A binder at this site faces a mixed chemical problem. The surface is built largely of β-strands bearing valines, a methionine and aromatic rings, with charged and polar loops around them. Covering it means burying nonpolar side chains while finding partners for any polar groups that lose their water.

The target is the sensory rhodopsin transducer from Clostridia, possibly a single domain of it: MCEEKGKKNWVFCDGDLPPAGDKEPYGHEALMVVNLNDETADLSIDILFEDKEPVRNITQKLEGQRVICIRLDKPIGDQKYKIPPGQYALVLHSNVPVVAVFGRLDVRQPNLAYYSVQGYAY

The starting design is a 68-residue minibinder: SNLSDLEVVEMFERLHALLSALLYEEGYRVEAVIWKDENGDFRMRLTIYDLRDPNGEVVAIIELVHRN

Co-folded model of the target and the binder:
Amino acid sequence: MCEEKGKKNWVFCDGDLPPAGDKEPYGHEALMVVNLNDETADLSIDILFEDKEPVRNITQKLEGQRVICIRLDKPIGDQKYKIPPGQYALVLHSNVPVVAVFGRLDVRQPNLAYYSVQGYAY
Amino acid sequence: SNLSDLEVVEMFERLHALLSALLYEEGYRVEAVIWKDENGDFRMRLTIYDLRDPNGEVVAIIELVHRN
């Protein structure tokens, strides 16, 4: 058996969608997911809020040996869920191990700064 | 290069994700910052941390530039 690469669960605690701004590149957040295994990953995303019930099971497939950028400022997954303004956490589940990173482009900064947001795999 | 600003940022985002995935198996975490320098060129700094080190020291830094 080939050794599986990555983790099946990822938590990103610091979601907070920035304003889009007036011109490209528009402000956003992105979840990048990489599948280094051969099997198709069945991804499931939960969105957790400070003061209301979570939204669960937002689904997305990711073929083996592929990367996907999930723009969190746009409708996400097969359900086309739109994350509302405000703070949120994102929990990623997958049936196949994956690697996930999360970043934010905040166009309010003078130099169009993008920065990664730390996650936790388990 | 005829890449738009968005296309450059997306290229750098993909590079960060792919490197993070490959190095994760080696026990590393990769953080990225992308910015536009004073000459209008996009830069990315990748900072590499050893996940096995409880003190979280930086073990490497990679900087990339996209020239117009």
């Amino acid at each position: 058996m080939c050794e599986e690469k990555g983790k099946k669960n990822w938590v990103f605690c610091d979601g907070d969608l920035p304003p889009a701004g007036d011109k490209e590149p528009y402000g956003h957040e992105a979840l990048m997911v990489v599948n280094l295994n051969d099997e198709t990953a069945d991804l499931s995303i939960d969105i957790l809020f400070e003061d209301k019930e979570p939204v669960r099971n937002i689904t997305q497939k990711l073929e083996g040996q592929r990367v996907i950028c999930i723009r969190l400022d746009k409708p996400i997954g097969d359900q086309k869920y739109k994350i509302p303004p405000g703070q949120y956490a994102l929990v990623l589940h997958s049936n196949v191990p994956v690697v996930a990173v999360f970043g934010r482009l905040d166009v309010r900064q003078p130099n169009l700064a993008y920065y990664s947001v730390q996650g936790y795999a388990y | 290069s005829n890449l738009s600003d968005l296309e450059v940022v997306e290229m750098f985002e993909r590079l960060h994700a792919l490197l993070s995935a490959l190095l994760y198996e080696e026990g590393y975490r990769v953080e990225a910052v992308i910015w536009k320098d004073e000459n209008g060129d996009f830069r990315m700094r990748l900072t590499i941390y050893d996940l096995r080190d409880p003190n979280g020291e930086v073990v490497a830094i990679i900087e990339l530039v996209h020239r117009n």

The binder lays its first helix across the target's strands, while its first strand pairs with the backbone of target Y114 and S116. All structures and effects on binding here are computed rather than measured, with each outcome reflecting how a predicted interface is rated. Every variant is compared with the parent, the best design so far.

## Variant 1

Y24N+E25Q ranks far lower than the parent. Near the end of the parent's helix, Y24 rests against target G6, K7, W10 and V99, and binder E25 hydrogen-bonds to the backbone of target G6. The variant cannot be placed reliably. A small polar asparagine is probably a poor substitute for the ring, though the glutamine may contribute.

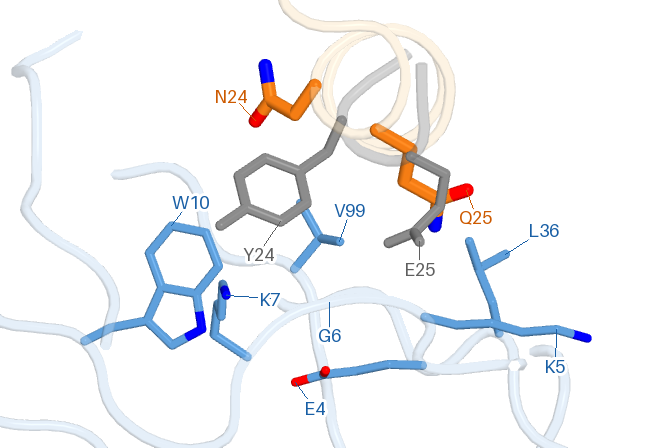
Y24N+E25Q, with old side chains gray, new ones orange, and target residues including G6, W10 and V99 blue. These views use one predicted model apiece and draw its polar contacts as dashes; the text goes by what most predictions agree on, which may be fewer bonds.

## Variant 2

H16W+Y24I+K36R ranks worse. Binder W16 reaches beyond target V101 to M32, F102, Y114 and their neighbours. Meanwhile, binder I24 keeps target W10 and V99 but loses G6 and K7, and binder position 36 loses its backbone pairing with target N111. Wider contact in one place does not guarantee a better interface.

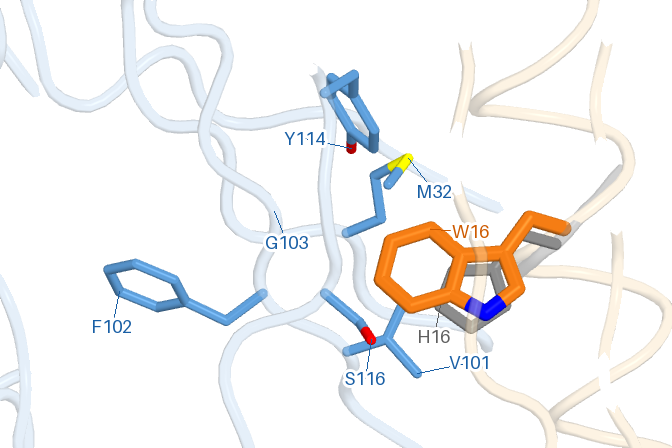
H16W beside target M32, V101, F102 and Y114.

## Variant 3

L18V+Y24Q is predicted to diminish binding greatly. The parent's L18 covers target V34 and V67, so this variant shortens one nonpolar contact while replacing the binder's ring at 24 with an amide. No dependable model of the complex results, and either loss could be responsible.

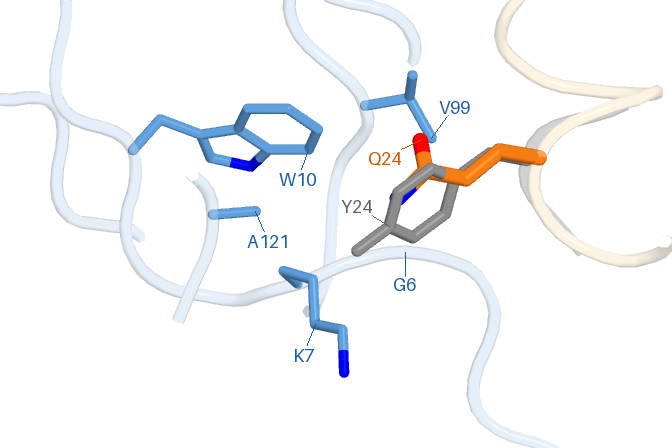
Y24Q near target G6, K7, W10 and V99.

## Variant 4

With E31R+A32M, the design ranks lower. On the binder's first strand, M32 keeps the backbone bonds to target S116 and adds contact with Y114, while binder position 31 stays peripheral. The contacts do not explain the decline.

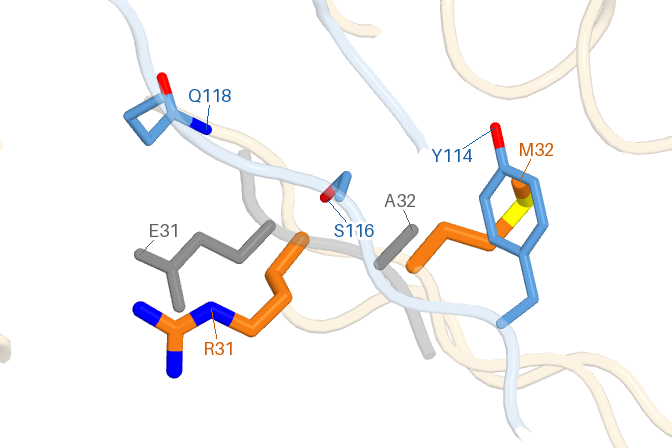
E31R+A32M alongside target Y114, S116 and Q118.

## Variant 5

L6F+I34F ranks worse. Early in the binder's helix, F6 gives up leucine's contact with target P25. Binder F34 meets target Y114 much as isoleucine does, but binder A32 loses a hydrogen bond to target S116. The larger rings may fit less comfortably, despite some new contacts elsewhere.

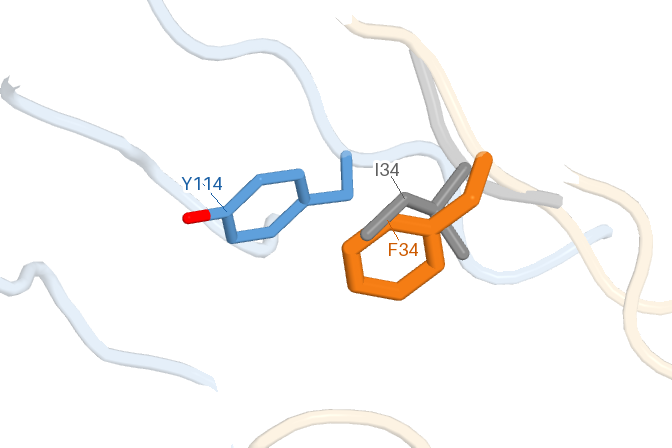
I34F next to target Y114.

## Variant 6

R14M+A21F+A32I ranks much lower, and its placement is uncertain. In the parent, the methyl group of helix residue A21 nestles among target V34, L36 and V99. A phenyl ring plausibly overfills that space, although the other edits prevent a firm assignment.

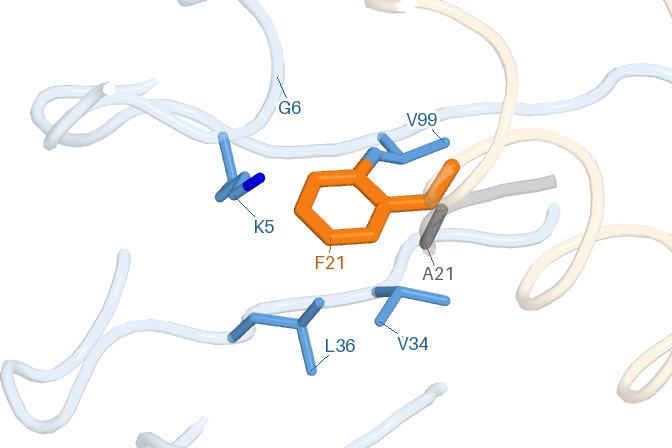
A21F among target V34, L36 and V99.

## Variant 7

L6Q+E31R is predicted to boost binding, and both edits pass into the new parent. Binder Q6 retains contact with target P25 and adds hydrogen bonds to E24 and the backbone of Y26 in the same loop. Binder S4 also bonds to target E24. Glutamine seems suited here because its methylenes can lie against proline while its amide reaches exposed backbone. Binder R31 only grazes the target, so Q6 is the likelier contributor, though it is not tested alone.

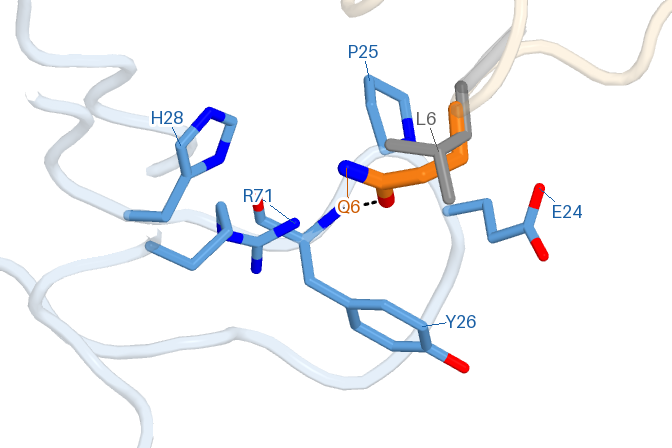
L6Q beside target E24, P25 and Y26.

## Variant 8

E13F+H16S+R31N ranks lower than the new parent. In mid-helix, binder F13 spreads over target A30, M32, V101 and nearby residues but forfeits glutamate's hydrogen bond to target H28. Binder S16 trades contact with target V101 for a bond to S116. The original polar pairing may be worth more than the added nonpolar coverage.

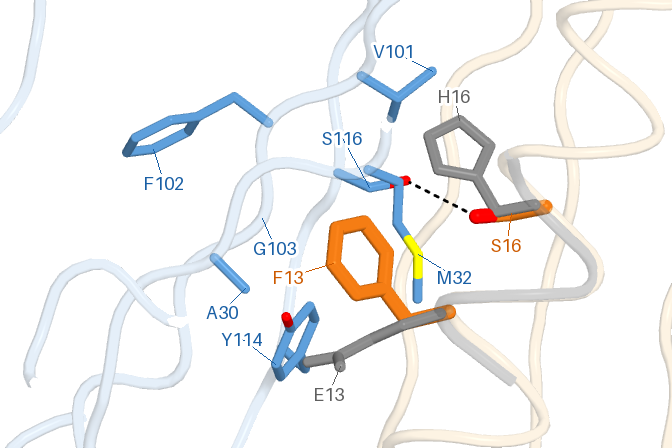
E13F+H16S facing target A30, M32, V101 and S116.

## Variant 9

For E13L+L18Y+A32Y, the ranking is far worse, with no trustworthy arrangement to inspect. Leucine cannot reproduce the bond from binder E13 to target H28, and the tyrosines add bulk to both helix and strand. Any of these changes could disturb the fit.

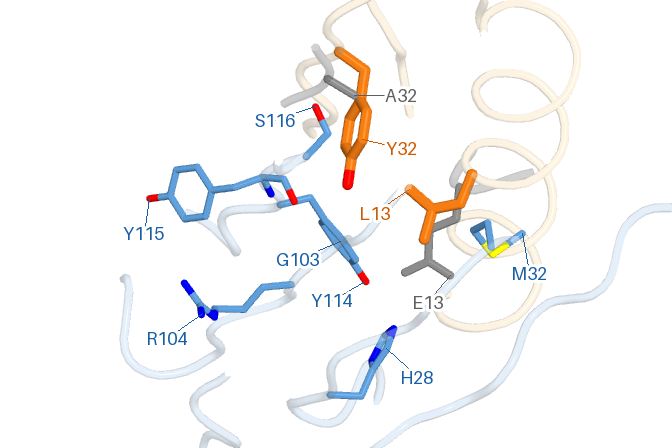
E13L+A32Y near target H28, M32, Y114 and S116.

## Variant 10

A21K+L22F+Y24A sharply diminishes predicted binding. The complex is too uncertain to read, but the parent suggests reasons. Lysine brings length and charge to the nonpolar patch of target V34, L36 and V99, phenylalanine adds bulk beside that L36, and alanine removes the ring covering target W10.

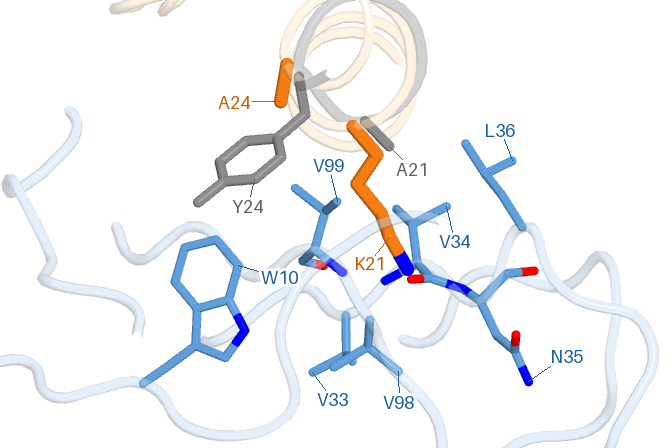
A21K+Y24A superimposed on the parent's pose, with target W10, V34, L36 and V99.

## Variant 11

Q6N+A21M+W35Y ranks far lower and finds no reliable position on the target. Asparagine shortens the binder's reach toward the backbone of target Y26. Methionine is nonpolar, but like phenylalanine and lysine it enlarges binder position 21, which suggests a size limit there.

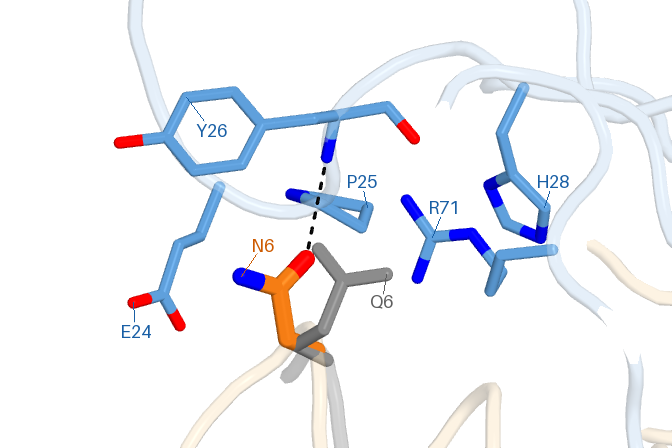
Q6N near target E24, P25 and Y26.

## Variant 12

Y24F+E25D+R31L ranks higher and becomes the parent. Binder F24 keeps tyrosine's contacts and adds target A121, suggesting that the hydroxyl is dispensable. Binder D25 preserves the bond to the backbone of target G6. On the binder's strand, L31 settles against target Q118, which arginine only brushes. Closer packing at 24 and 31 may explain the gain, but the edits cannot be separated.

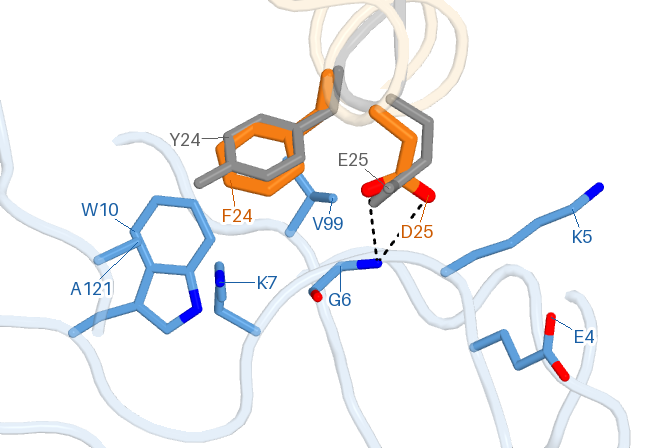
Y24F+E25D with target K5, G6, W10, V99 and A121.

## Variant 13

K36R+F42L leaves the ranking essentially unchanged, so the parent stays. Binder R36 pairs with the backbone of target N111 and contacts L112, while L42, on the binder's second strand, loses target P25. The gain and loss may cancel.

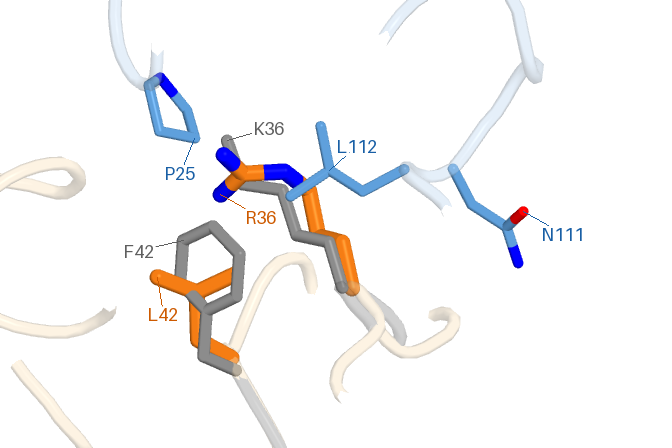
K36R+F42L near target P25, N111 and L112.

## Variant 14

D5N+H16I+I34S ranks much worse. Binder N5 keeps aspartate's contacts, but binder I16 makes only marginal contact with target V101. Binder S34 adds a bond to the backbone of target Y114 while losing isoleucine's packing against that residue. Reduced nonpolar cover over the target's strands is a plausible cause.

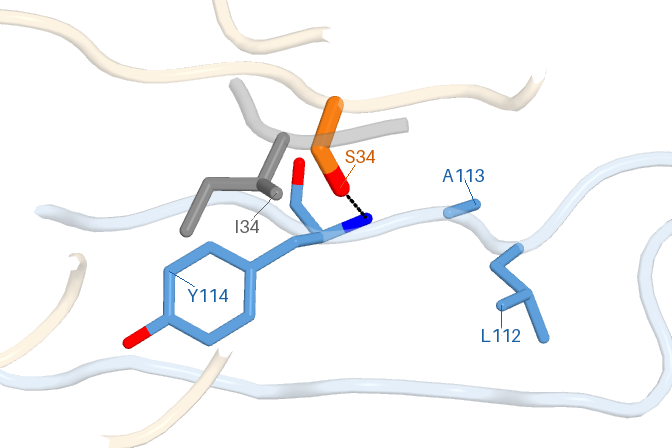
I34S beside target L112, A113 and Y114.

## Variant 15

A32Q+W35Y brings a large fall in predicted binding. Binder Q32 still pairs with target S116, and binder position 35 remains at the fringe. Elsewhere, binder L22 and L31 lose target L36 and Q118, respectively. This hints at a shifted fit, though it hardly explains so large a drop.

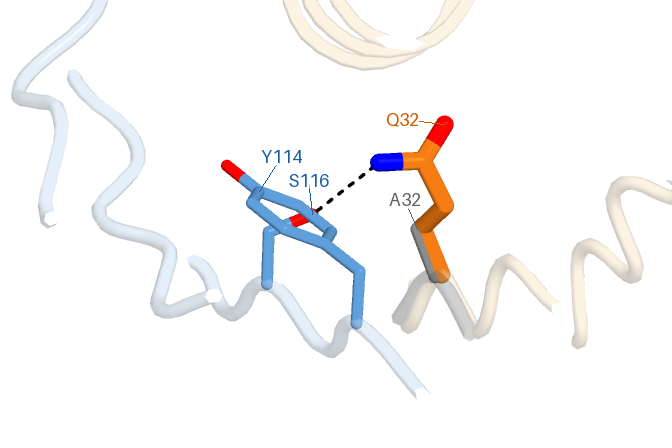
A32Q alongside target Y114 and S116.

## Variant 16

H16K+I34M+W35Y ranks lower. Binder K16 keeps target V101 and adds a hydrogen bond to Y114, but binder positions 32 and 34 lose their backbone pairing with target S116 and Y114. A new side-chain bond probably cannot compensate for a loosened strand.

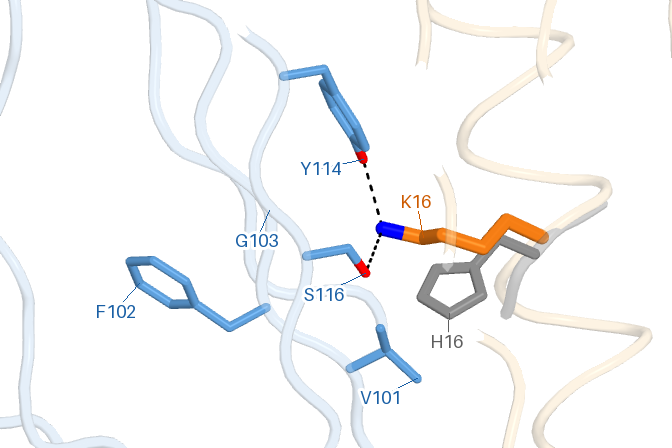
H16K facing target V101, Y114 and S116.

## Variant 17

Q6S+H16T is predicted to diminish binding. Binder S6 bonds to target E24 but no longer reaches P25 or Y26, and binder T16 only skims target V101. Both side chains may simply be too short.

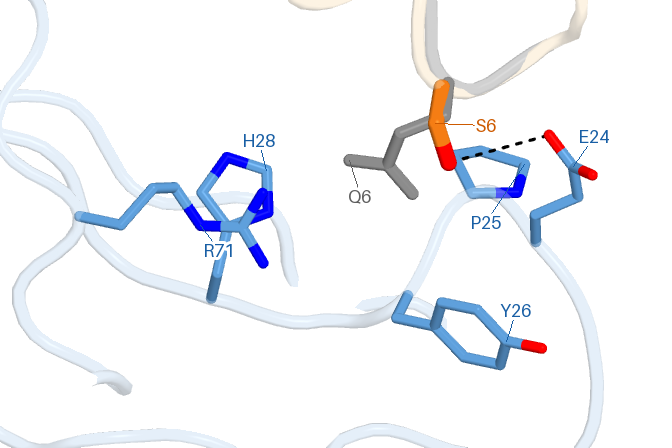
Q6S beside target E24, P25 and Y26.

## What the predictions favor

The best design is variant 12, which carries L6Q+Y24F+E25D+E31L relative to the start. It ranks far better than the starting design, and its interface is predicted with confidence.

Its sequence is: SNLSDQEVVEMFERLHALLSALLFDEGYRVLAVIWKDENGDFRMRLTIYDLRDPNGEVVAIIELVHRN

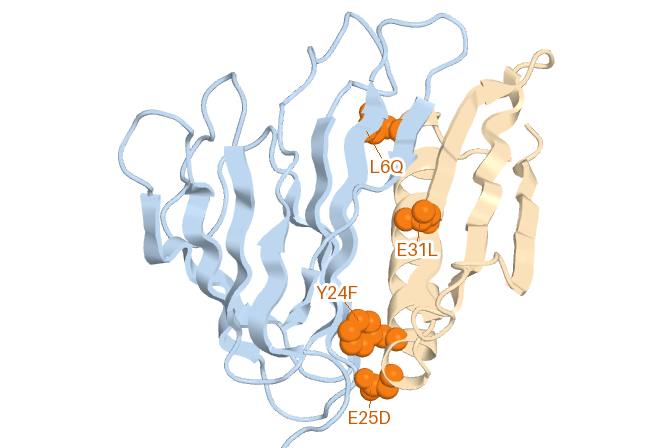
The final complex, with the target pale blue, the binder pale orange and the side chains that differ from the start as orange spheres.

Because edits always come in groups, preferences at single positions are inferences. On the binder's helix, the predictions favor an aromatic ring at 24 against target W10 and V99, alanine at 21, and leucines at 18 and 22 over target V34, V67 and L36. They also favor polar side chains with suitable reach: glutamine at 6 for the loop around target P25, glutamate at 13 for target H28, and an acidic residue at 25 beside target K5 and G6. Binder H16, over target V101, is worth keeping, since every variant that replaces it ranks lower.

On the binder's strand, they favor A32 and I34 paired with the backbone of target S116 and Y114, with leucine at 31 against target Q118. The changes to avoid are enlarging binder positions 21 or 32, removing the ring at 24, and giving up existing hydrogen bonds for broader side-chain contact.